Researcher: The target is the DUF2780 domain-containing protein from Pirellulimonas nuda.

Target sequence: MSLVDDLVQQLGVSADQAEGGTGLMMKLAKEKLSSGDFSQISELIPGLDGMLGKAPDLEAPSSEAGEQGGMLKALGGITKQLGLGDIGEKLGDLAKVAKGFESLGLDTAMISKFATAILAYLKSQGGEQVAAILKNVLK

Starting minibinder: NKSSKDSKKEKRIKRIEALFKAIIAKIIAAGKLMKANNGNVDKEKIKKDIEKDIEDYQKDKGELLDDD

A model of the two together, with the target as the first chain:
């Protein structure tokens, strides 16, 4: 059973939502992982490269046209001014993913549900060590 | 009781979402306050309030991903 099938069945989302949401989360992981670590994940998730292409464009909020986009850009600066450091950067990245989920028609609570389903899928494929790699990035 | 376990997981997910939204709202509000006061705000008080929510958020997220 594929990851997309698991997400559709377990979470009640469409196939397009499953692919787009997975793509968003894996784009974040790809930015934070070595190419070798990300390759281990992609080997266990058939079609992951295609899902990366189906992720909503994260730069849409950065067009500076909407007030919502401006607030997302400002999060990094504000968290730095407050001395929140690396944790503020992680929150900014998560805010971008949350915006992408909303553009797919998904509740932001789905971010947590996608994360748990993806990790469970990797473990079910014998990739318990690979799941641990991804878990550390998604924390 | 299996139903009770699913309810506990759903409550944790809802708390994670609520904490995330509250953290973002507080950060945005802090930015507006700092802009309105030319940075003349109690940044340490604002930071500590946000840090508590971040700690709760990270704890709940870590427990969720560790397959509670």

Modeller: Every structure and effect on binding here is computed from models of the complex, not measured.

Researcher: The first trial changes the binder's Ile13 to Leu and Met34 to Ile. Ile13 rests on the target's Ala109, Ser112 and Lys113, and Met34 on its Gln81 and Leu82. What happens?

Modeller: The pair is expected to hurt, so the starting design remains the template. The model cannot place this variant reliably. Both substitutions keep hydrophobic character but alter branching, so shape may matter at either site.

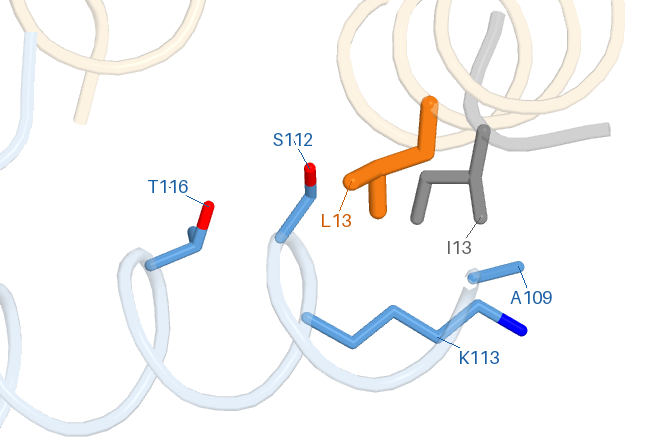
Binder Ile13 to Leu, old side chain gray and new orange, with target Ala109, Ser112, Lys113 and Thr116 in blue. Each close-up shows one of several predicted models, with close polar atoms joined by dashes; the text follows the consensus of the predictions, so the two can differ.

Researcher: What about Ile16 to Pro with Phe20 to Lys? Ile16 grazes target Ser112, while Phe20 lies against target Leu91, Leu94 and Ala95.

Modeller: That ranks lower, with no dependable binding position. Proline could disrupt the binder's first helix, and lysine would bring charge into a hydrophobic patch.

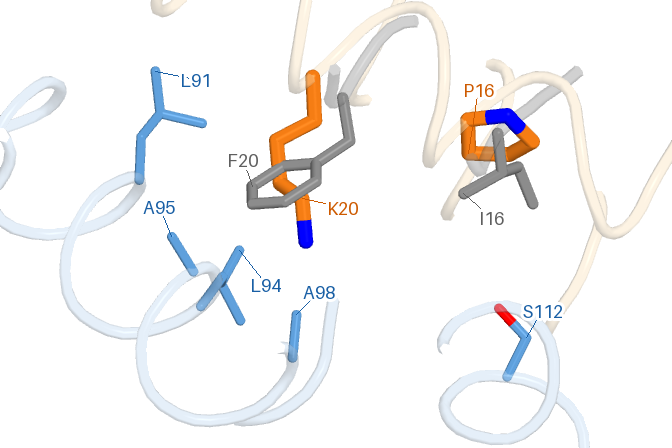
Phe20 to Lys and Ile16 to Pro, with target Leu91, Leu94, Ala95 and Ser112.

Researcher: Take Ile28 to Trp and Ile54 to Met. Ile28 contacts target Met71, and Ile54 meets target Leu84, Ile87 and Leu91.

Modeller: They are predicted to be tolerated, and the template stays. Trp28 adds target Ala74 and Leu75, while Met54 trades Leu84 for Lys90. Both sites seem to accommodate other nonpolar shapes.

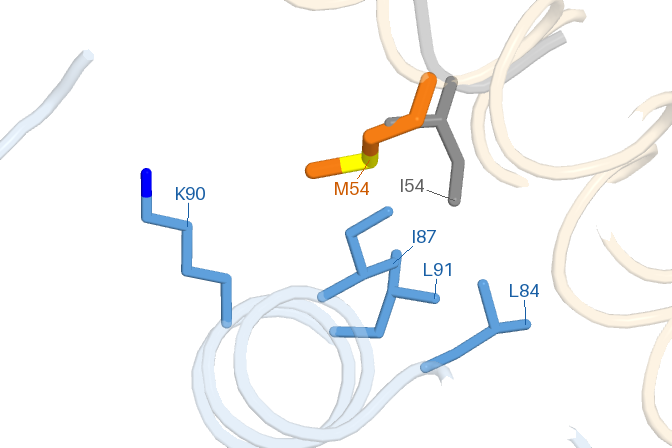
Ile54 to Met, with target Leu84, Ile87, Lys90 and Leu91.

Researcher: And Ile13 to Gly, Glu17 to Gln and Leu65 to Ile? Besides Ile13's patch, this involves Glu17, hydrogen-bonded to target Thr108, and Leu65, nestled among target Ala115, Thr116, Leu119, Lys135, Leu138 and Lys139.

Modeller: By the model, this is less likely to bind, and its placement is uncertain. Glycine removes a side chain and loosens helices, while isoleucine may fit Leu65's site poorly.

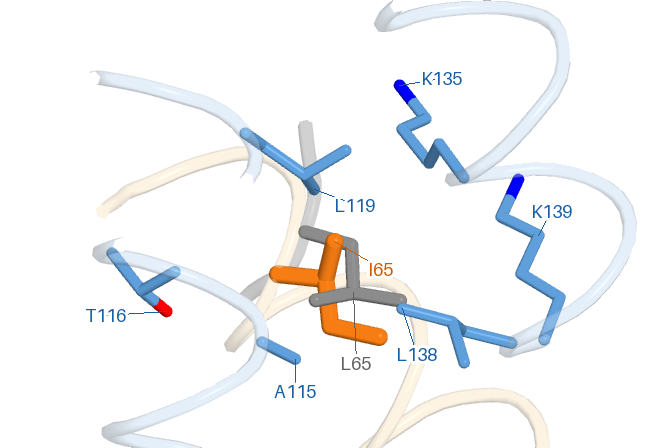
Leu65 to Ile, with target Leu119, Lys135, Leu138 and Lys139.

Researcher: How do Glu17 to Ile and Phe20 to Leu fare? Glu17 touches target Thr108 and Ala109, and Phe20 covers the patch around target Leu91.

Modeller: They rank lower. Ile17 keeps Ala109 without the hydrogen bond, and Leu20 retains only Leu94. Binder Ile54 also loses target Leu84 and Leu91. Leucine probably covers too little of the surface the aromatic ring spans, though its effect isn't isolated.

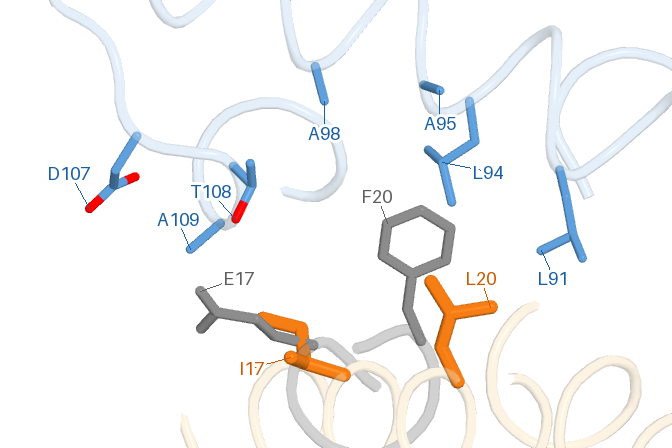
Phe20 to Leu and Glu17 to Ile, with target Leu91, Leu94, Thr108 and Ala109.

Researcher: Consider Ile16 to Thr, Ile46 to Trp and Lys61 to Tyr. On the target, Ile16 skims Ser112, Ile46 meets Leu82, and Lys61 touches Lys139 and hydrogen-bonds to Leu138's backbone.

Modeller: The combination is predicted to be damaging. No trustworthy complex emerges, so contacts can't explain it. Tryptophan may be too bulky, or threonine may weaken the helix.

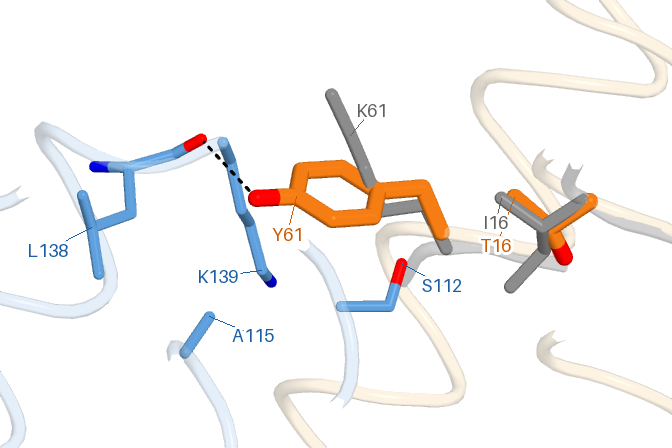
Lys61 to Tyr and Ile16 to Thr, with target Ser112, Leu138 and Lys139.

Researcher: What of Ile16 to Lys and Ile46 to Val, at those same contacts with target Ser112 and Leu82?

Modeller: It ranks far lower, without a settled position on the target. Ile16 makes little contact, yet every variant replacing it has fallen back. It might support the binder's own fold, although it never changes alone.

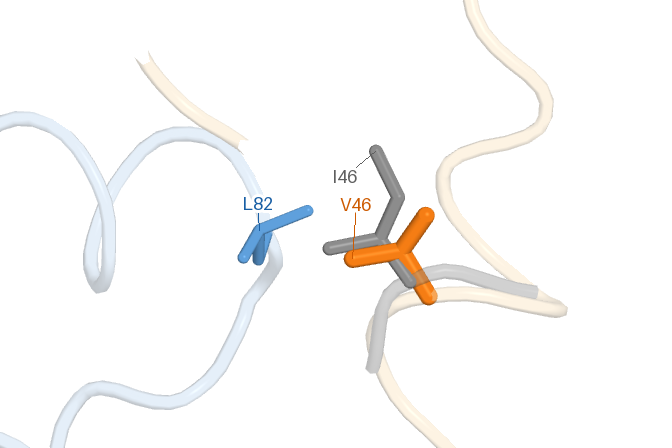
Ile46 to Val, with target Leu82.

Researcher: Suppose we take Ile13 to Val, Glu17 to Gln and Ile28 to Asn. The first two flank target Ala109, and Ile28 touches target Met71.

Modeller: The ranking hardly moves, so the template stands. Val13 keeps isoleucine's partners, perhaps because it also branches close to the backbone. Gln17 hydrogen-bonds to target Asp107 as well as Thr108. Asn28 only brushes target Leu75, suggesting the Met71 contact is dispensable.

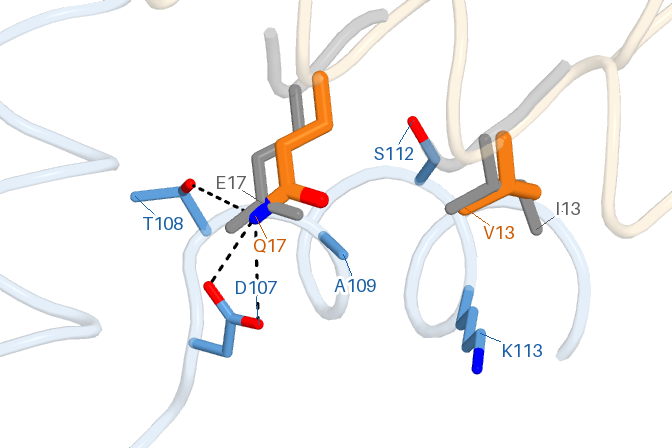
Ile13 to Val and Glu17 to Gln, with target Asp107, Thr108, Ala109, Ser112 and Lys113.

Researcher: How about Ile28 to Met and Gly62 to Ser? Ile28 leans on target Met71, and Gly62 scarcely reaches target Lys139.

Modeller: This is expected to help and becomes the template. Met28 reaches target Leu75 as well as Met71, and Ser62 settles against Lys139. Methionine's flexibility may suit that hydrophobic surface, but either substitution could supply the gain.

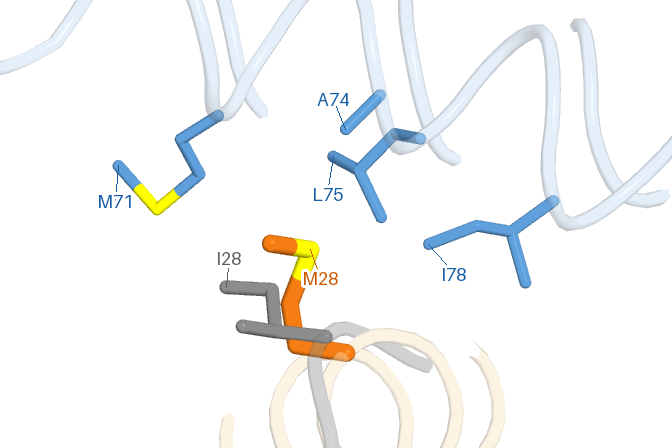
Ile28 to Met, with target Met71, Ala74, Leu75 and Ile78.

Researcher: Now Ile54 to Gln, Leu64 to Val, Leu65 to Met and Asp66 to Glu. On the target, Ile54 contacts Ile87 and Leu91, Leu64 meets Thr116, Leu65 sits by Leu119 and Leu138, and Asp66 forms salt bridges with Lys135 and Lys139.

Modeller: The set is predicted to be damaging. Gln54 loses Leu91, Val64 nearly leaves Thr116, Met65 loses Lys139, and Glu66 makes neither salt bridge. Since glutamate keeps the charge, this end of the binder seems to need precise geometry too.

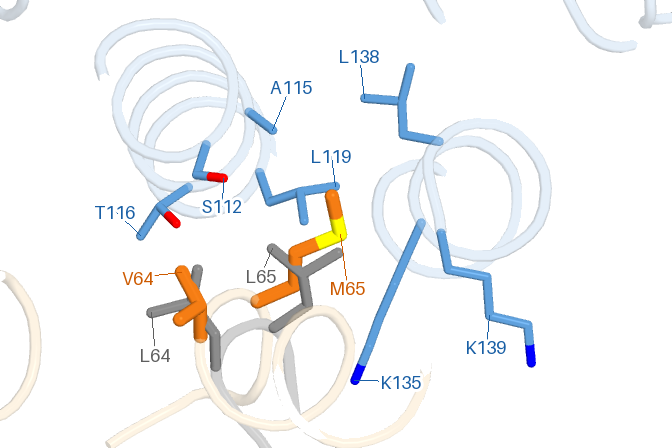
Leu65 to Met and Leu64 to Val, with target Thr116, Leu119, Leu138 and Lys139.

Researcher: What follows from Ile13 to Asp, Glu17 to Asn, Lys47 to Thr and Leu65 to Glu? Ile13 and Glu17 border target Ala109, Lys47 skirts target Leu82 to Leu84, and Leu65 contacts target Leu119 and Leu138.

Modeller: The model finds it much less likely to bind and offers no reliable arrangement. Two hydrophobic contact residues become acids. Burying those charges would probably be costly, even with target lysines nearby.

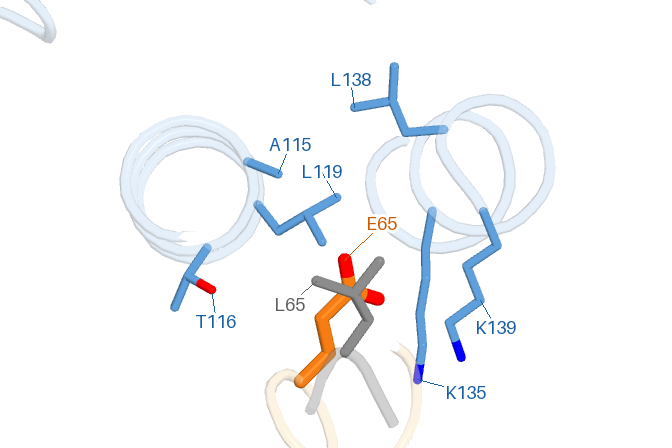
Leu65 to Glu, with target Leu119, Lys135, Leu138 and Lys139.

Researcher: Next come Lys9 to Arg, Ile27 to Val, Ile54 to Ala and Tyr57 to Phe. Lys9 has no steady partner. Ile27 touches target Leu75, Ile78 and Thr79, Ile54 target Ile87 and Leu91, and Tyr57 target Leu94.

Modeller: Together they rank higher and are carried forward. Arg9 hydrogen-bonds to target Thr116, and Phe57 keeps Leu94. Val27 gives up Thr79 and Ala54 gives up Leu91, while binder Met28 gains target Ile78. Arginine's reach may contribute, and position 54 apparently needs little bulk.

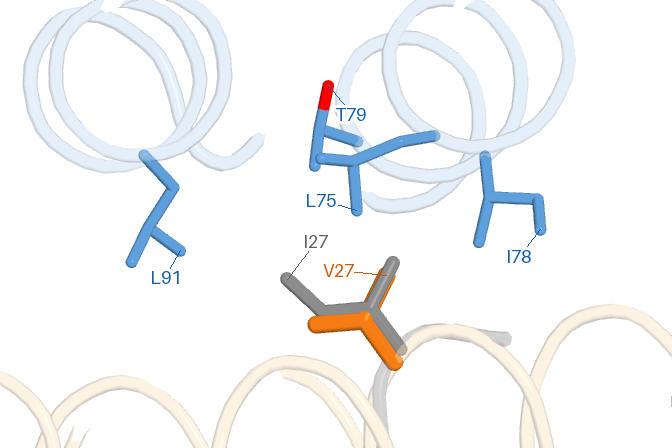
Ile27 to Val, with target Leu75, Ile78, Thr79 and Leu91.

Researcher: And Glu17 to Ala, Glu63 to Ile and Asp67 to Ala? Only Glu17 has steady contacts, its hydrogen bond to target Thr108 and a touch on Ala109.

Modeller: They are predicted to be advantageous, giving a new template. Ala17 lies against Thr108 and Ala109, binder Phe20 also reaches Thr108, and the other two stay unengaged. The hydrogen bond seems unnecessary. A small side chain may allow a closer fit, or shedding negative charge may help.

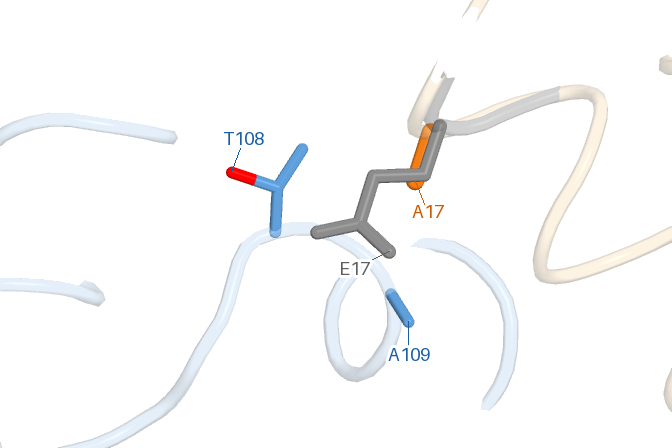
Glu17 to Ala, with target Thr108 and Ala109.

Researcher: Take Arg9 to Thr, Ile13 to Trp, Ile24 to Met and Gly31 to Tyr. On the target, Arg9 bonds to Thr116, Ile13 covers Ala109, Ser112 and Lys113, Ile24 meets Leu75 and Leu91, and Gly31 grazes Ile78.

Modeller: This is expected to hurt badly. Thr9 loses the hydrogen bond, and Trp13 swaps Ala109 for Thr116. Met24 adds target Met71, and Tyr31 meets Ala74 and Ile78. However, binder Ala17 and Phe20 both lose Thr108, and Phe20 loses Leu91. The added bulk may push the first helix out of its fit.

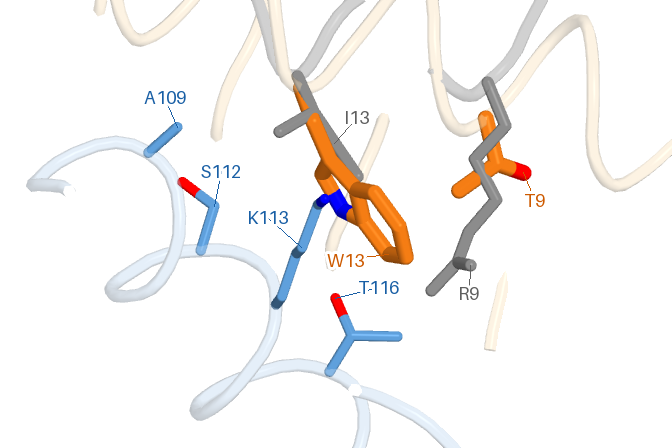
Ile13 to Trp and Arg9 to Thr, with target Ala109, Ser112, Lys113 and Thr116.

Researcher: What about Asn1 to Ser and Lys32 to Arg? Neither touches the target consistently.

Modeller: The pair ranks higher and enters the template. Neither new residue engages the target. Elsewhere, binder Met28 regains target Ile78 and binder Lys47 regains target Gly83, while other contacts lapse. The contacts don't clearly explain the gain.

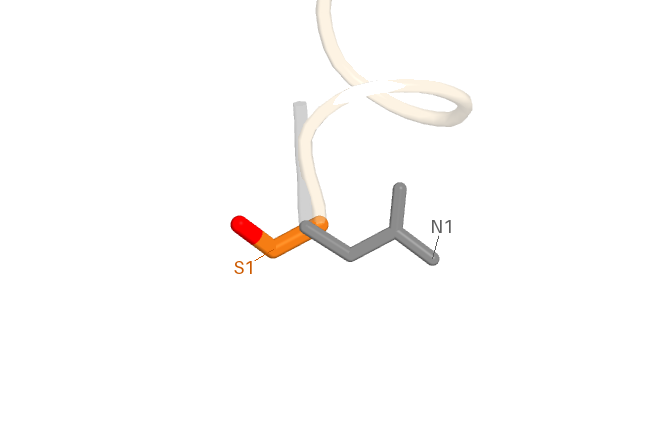
Asn1 to Ser, with no target residue close enough to draw.

Researcher: And Ser3 to Ala with Ser7 to Ala, both also without steady target contacts?

Modeller: They are predicted to be neutral and aren't retained. Alanine favors helices, but neither one reaches the target. Binder Phe20 loses target Leu91 and Ala98 here without an evident cost.

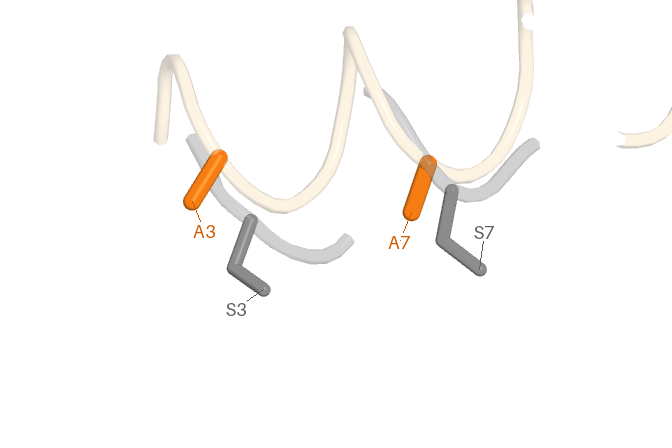
Ser3 to Ala and Ser7 to Ala, with no target residue close enough to draw.

Researcher: How do Ala22 to Leu and Lys61 to Leu compare? Ala22 has no regular partner, and Lys61 now only brushes target Leu138 and Lys139.

Modeller: They rank about level, leaving the template unchanged. Leu22 stays unengaged and Leu61 remains marginal, so the extra hydrophobic surface probably finds little to cover.

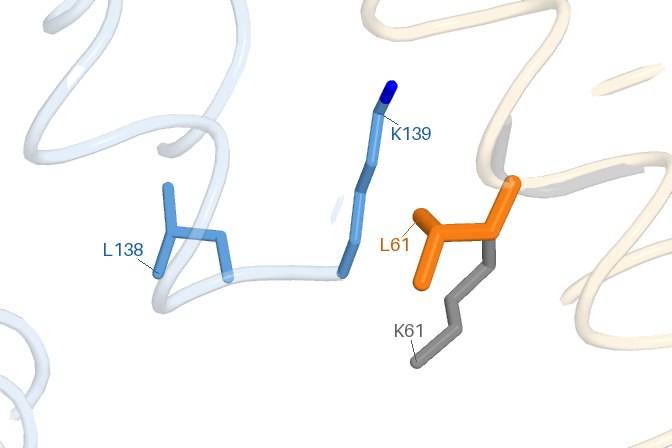
Lys61 to Leu, with target Leu138 and Lys139.

Researcher: What happens with Met34 to Gln and Asp68 to Pro? Met34 rests on target Gln81 and Leu82, and Asp68 just reaches target Lys123.

Modeller: Both together are predicted to be tolerated, without displacing the template. Gln34 makes only faint contact with target Ile78, Gln81 and Leu82, and Pro68 has none that persists. These contacts appear peripheral.

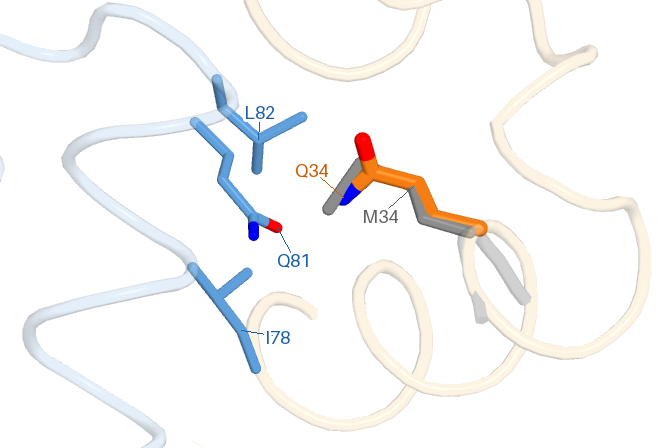
Met34 to Gln, with target Ile78, Gln81 and Leu82.

Researcher: Which design is best overall?

Modeller: The template that gained Ser1 and Arg32. It ranks far above the start, with a confidently predicted interface, and also carries Arg9, Ala17, Val27, Met28, Ala54, Phe57, Ser62, Ile63 and Ala67.

Final sequence: SKSSKDSKREKRIKRIAALFKAIIAKVMAAGRLMKANNGNVDKEKIKKDIEKDAEDFQKDKSILLDAD

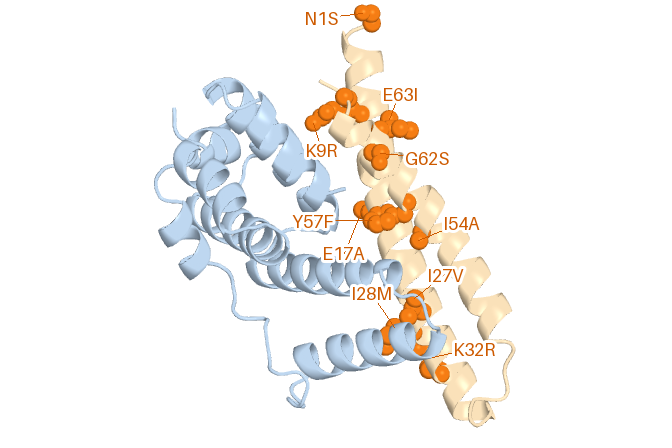
The final complex, target pale blue and binder pale orange, with side chains that differ from the start as orange spheres.

Researcher: So what does this target want from a binder?

Modeller: The predictions favor a closely fitted hydrophobic face with polar contacts at its ends, though substitutions came in groups and individual roles are inferred.

On the binder's first helix, they favor isoleucine or valine at 13 against target Ala109, Ser112 and Lys113, alanine at 17, and phenylalanine at 20 over target Leu91 and Leu94. Ile24, Val27 and Met28 cover the target's Leu75 and Ile78 patch. Arg9 bonds to target Thr116, and Glu10 pairs with target Lys113.

On the second helix, they favor Ile46 against target Leu82, Phe57 against target Leu94, Leu64 by target Thr116, Leu65 by target Leu119 and Leu138, and Asp66 bridging target Lys135 and Lys139.

Binder positions 28, 34 and 54 look more forgiving. The predictions argue against charge at 13, 20 or 65, great bulk at 13, shrinking Phe20, replacing Ile16 or Ile46, and even conservative changes across 64 to 66.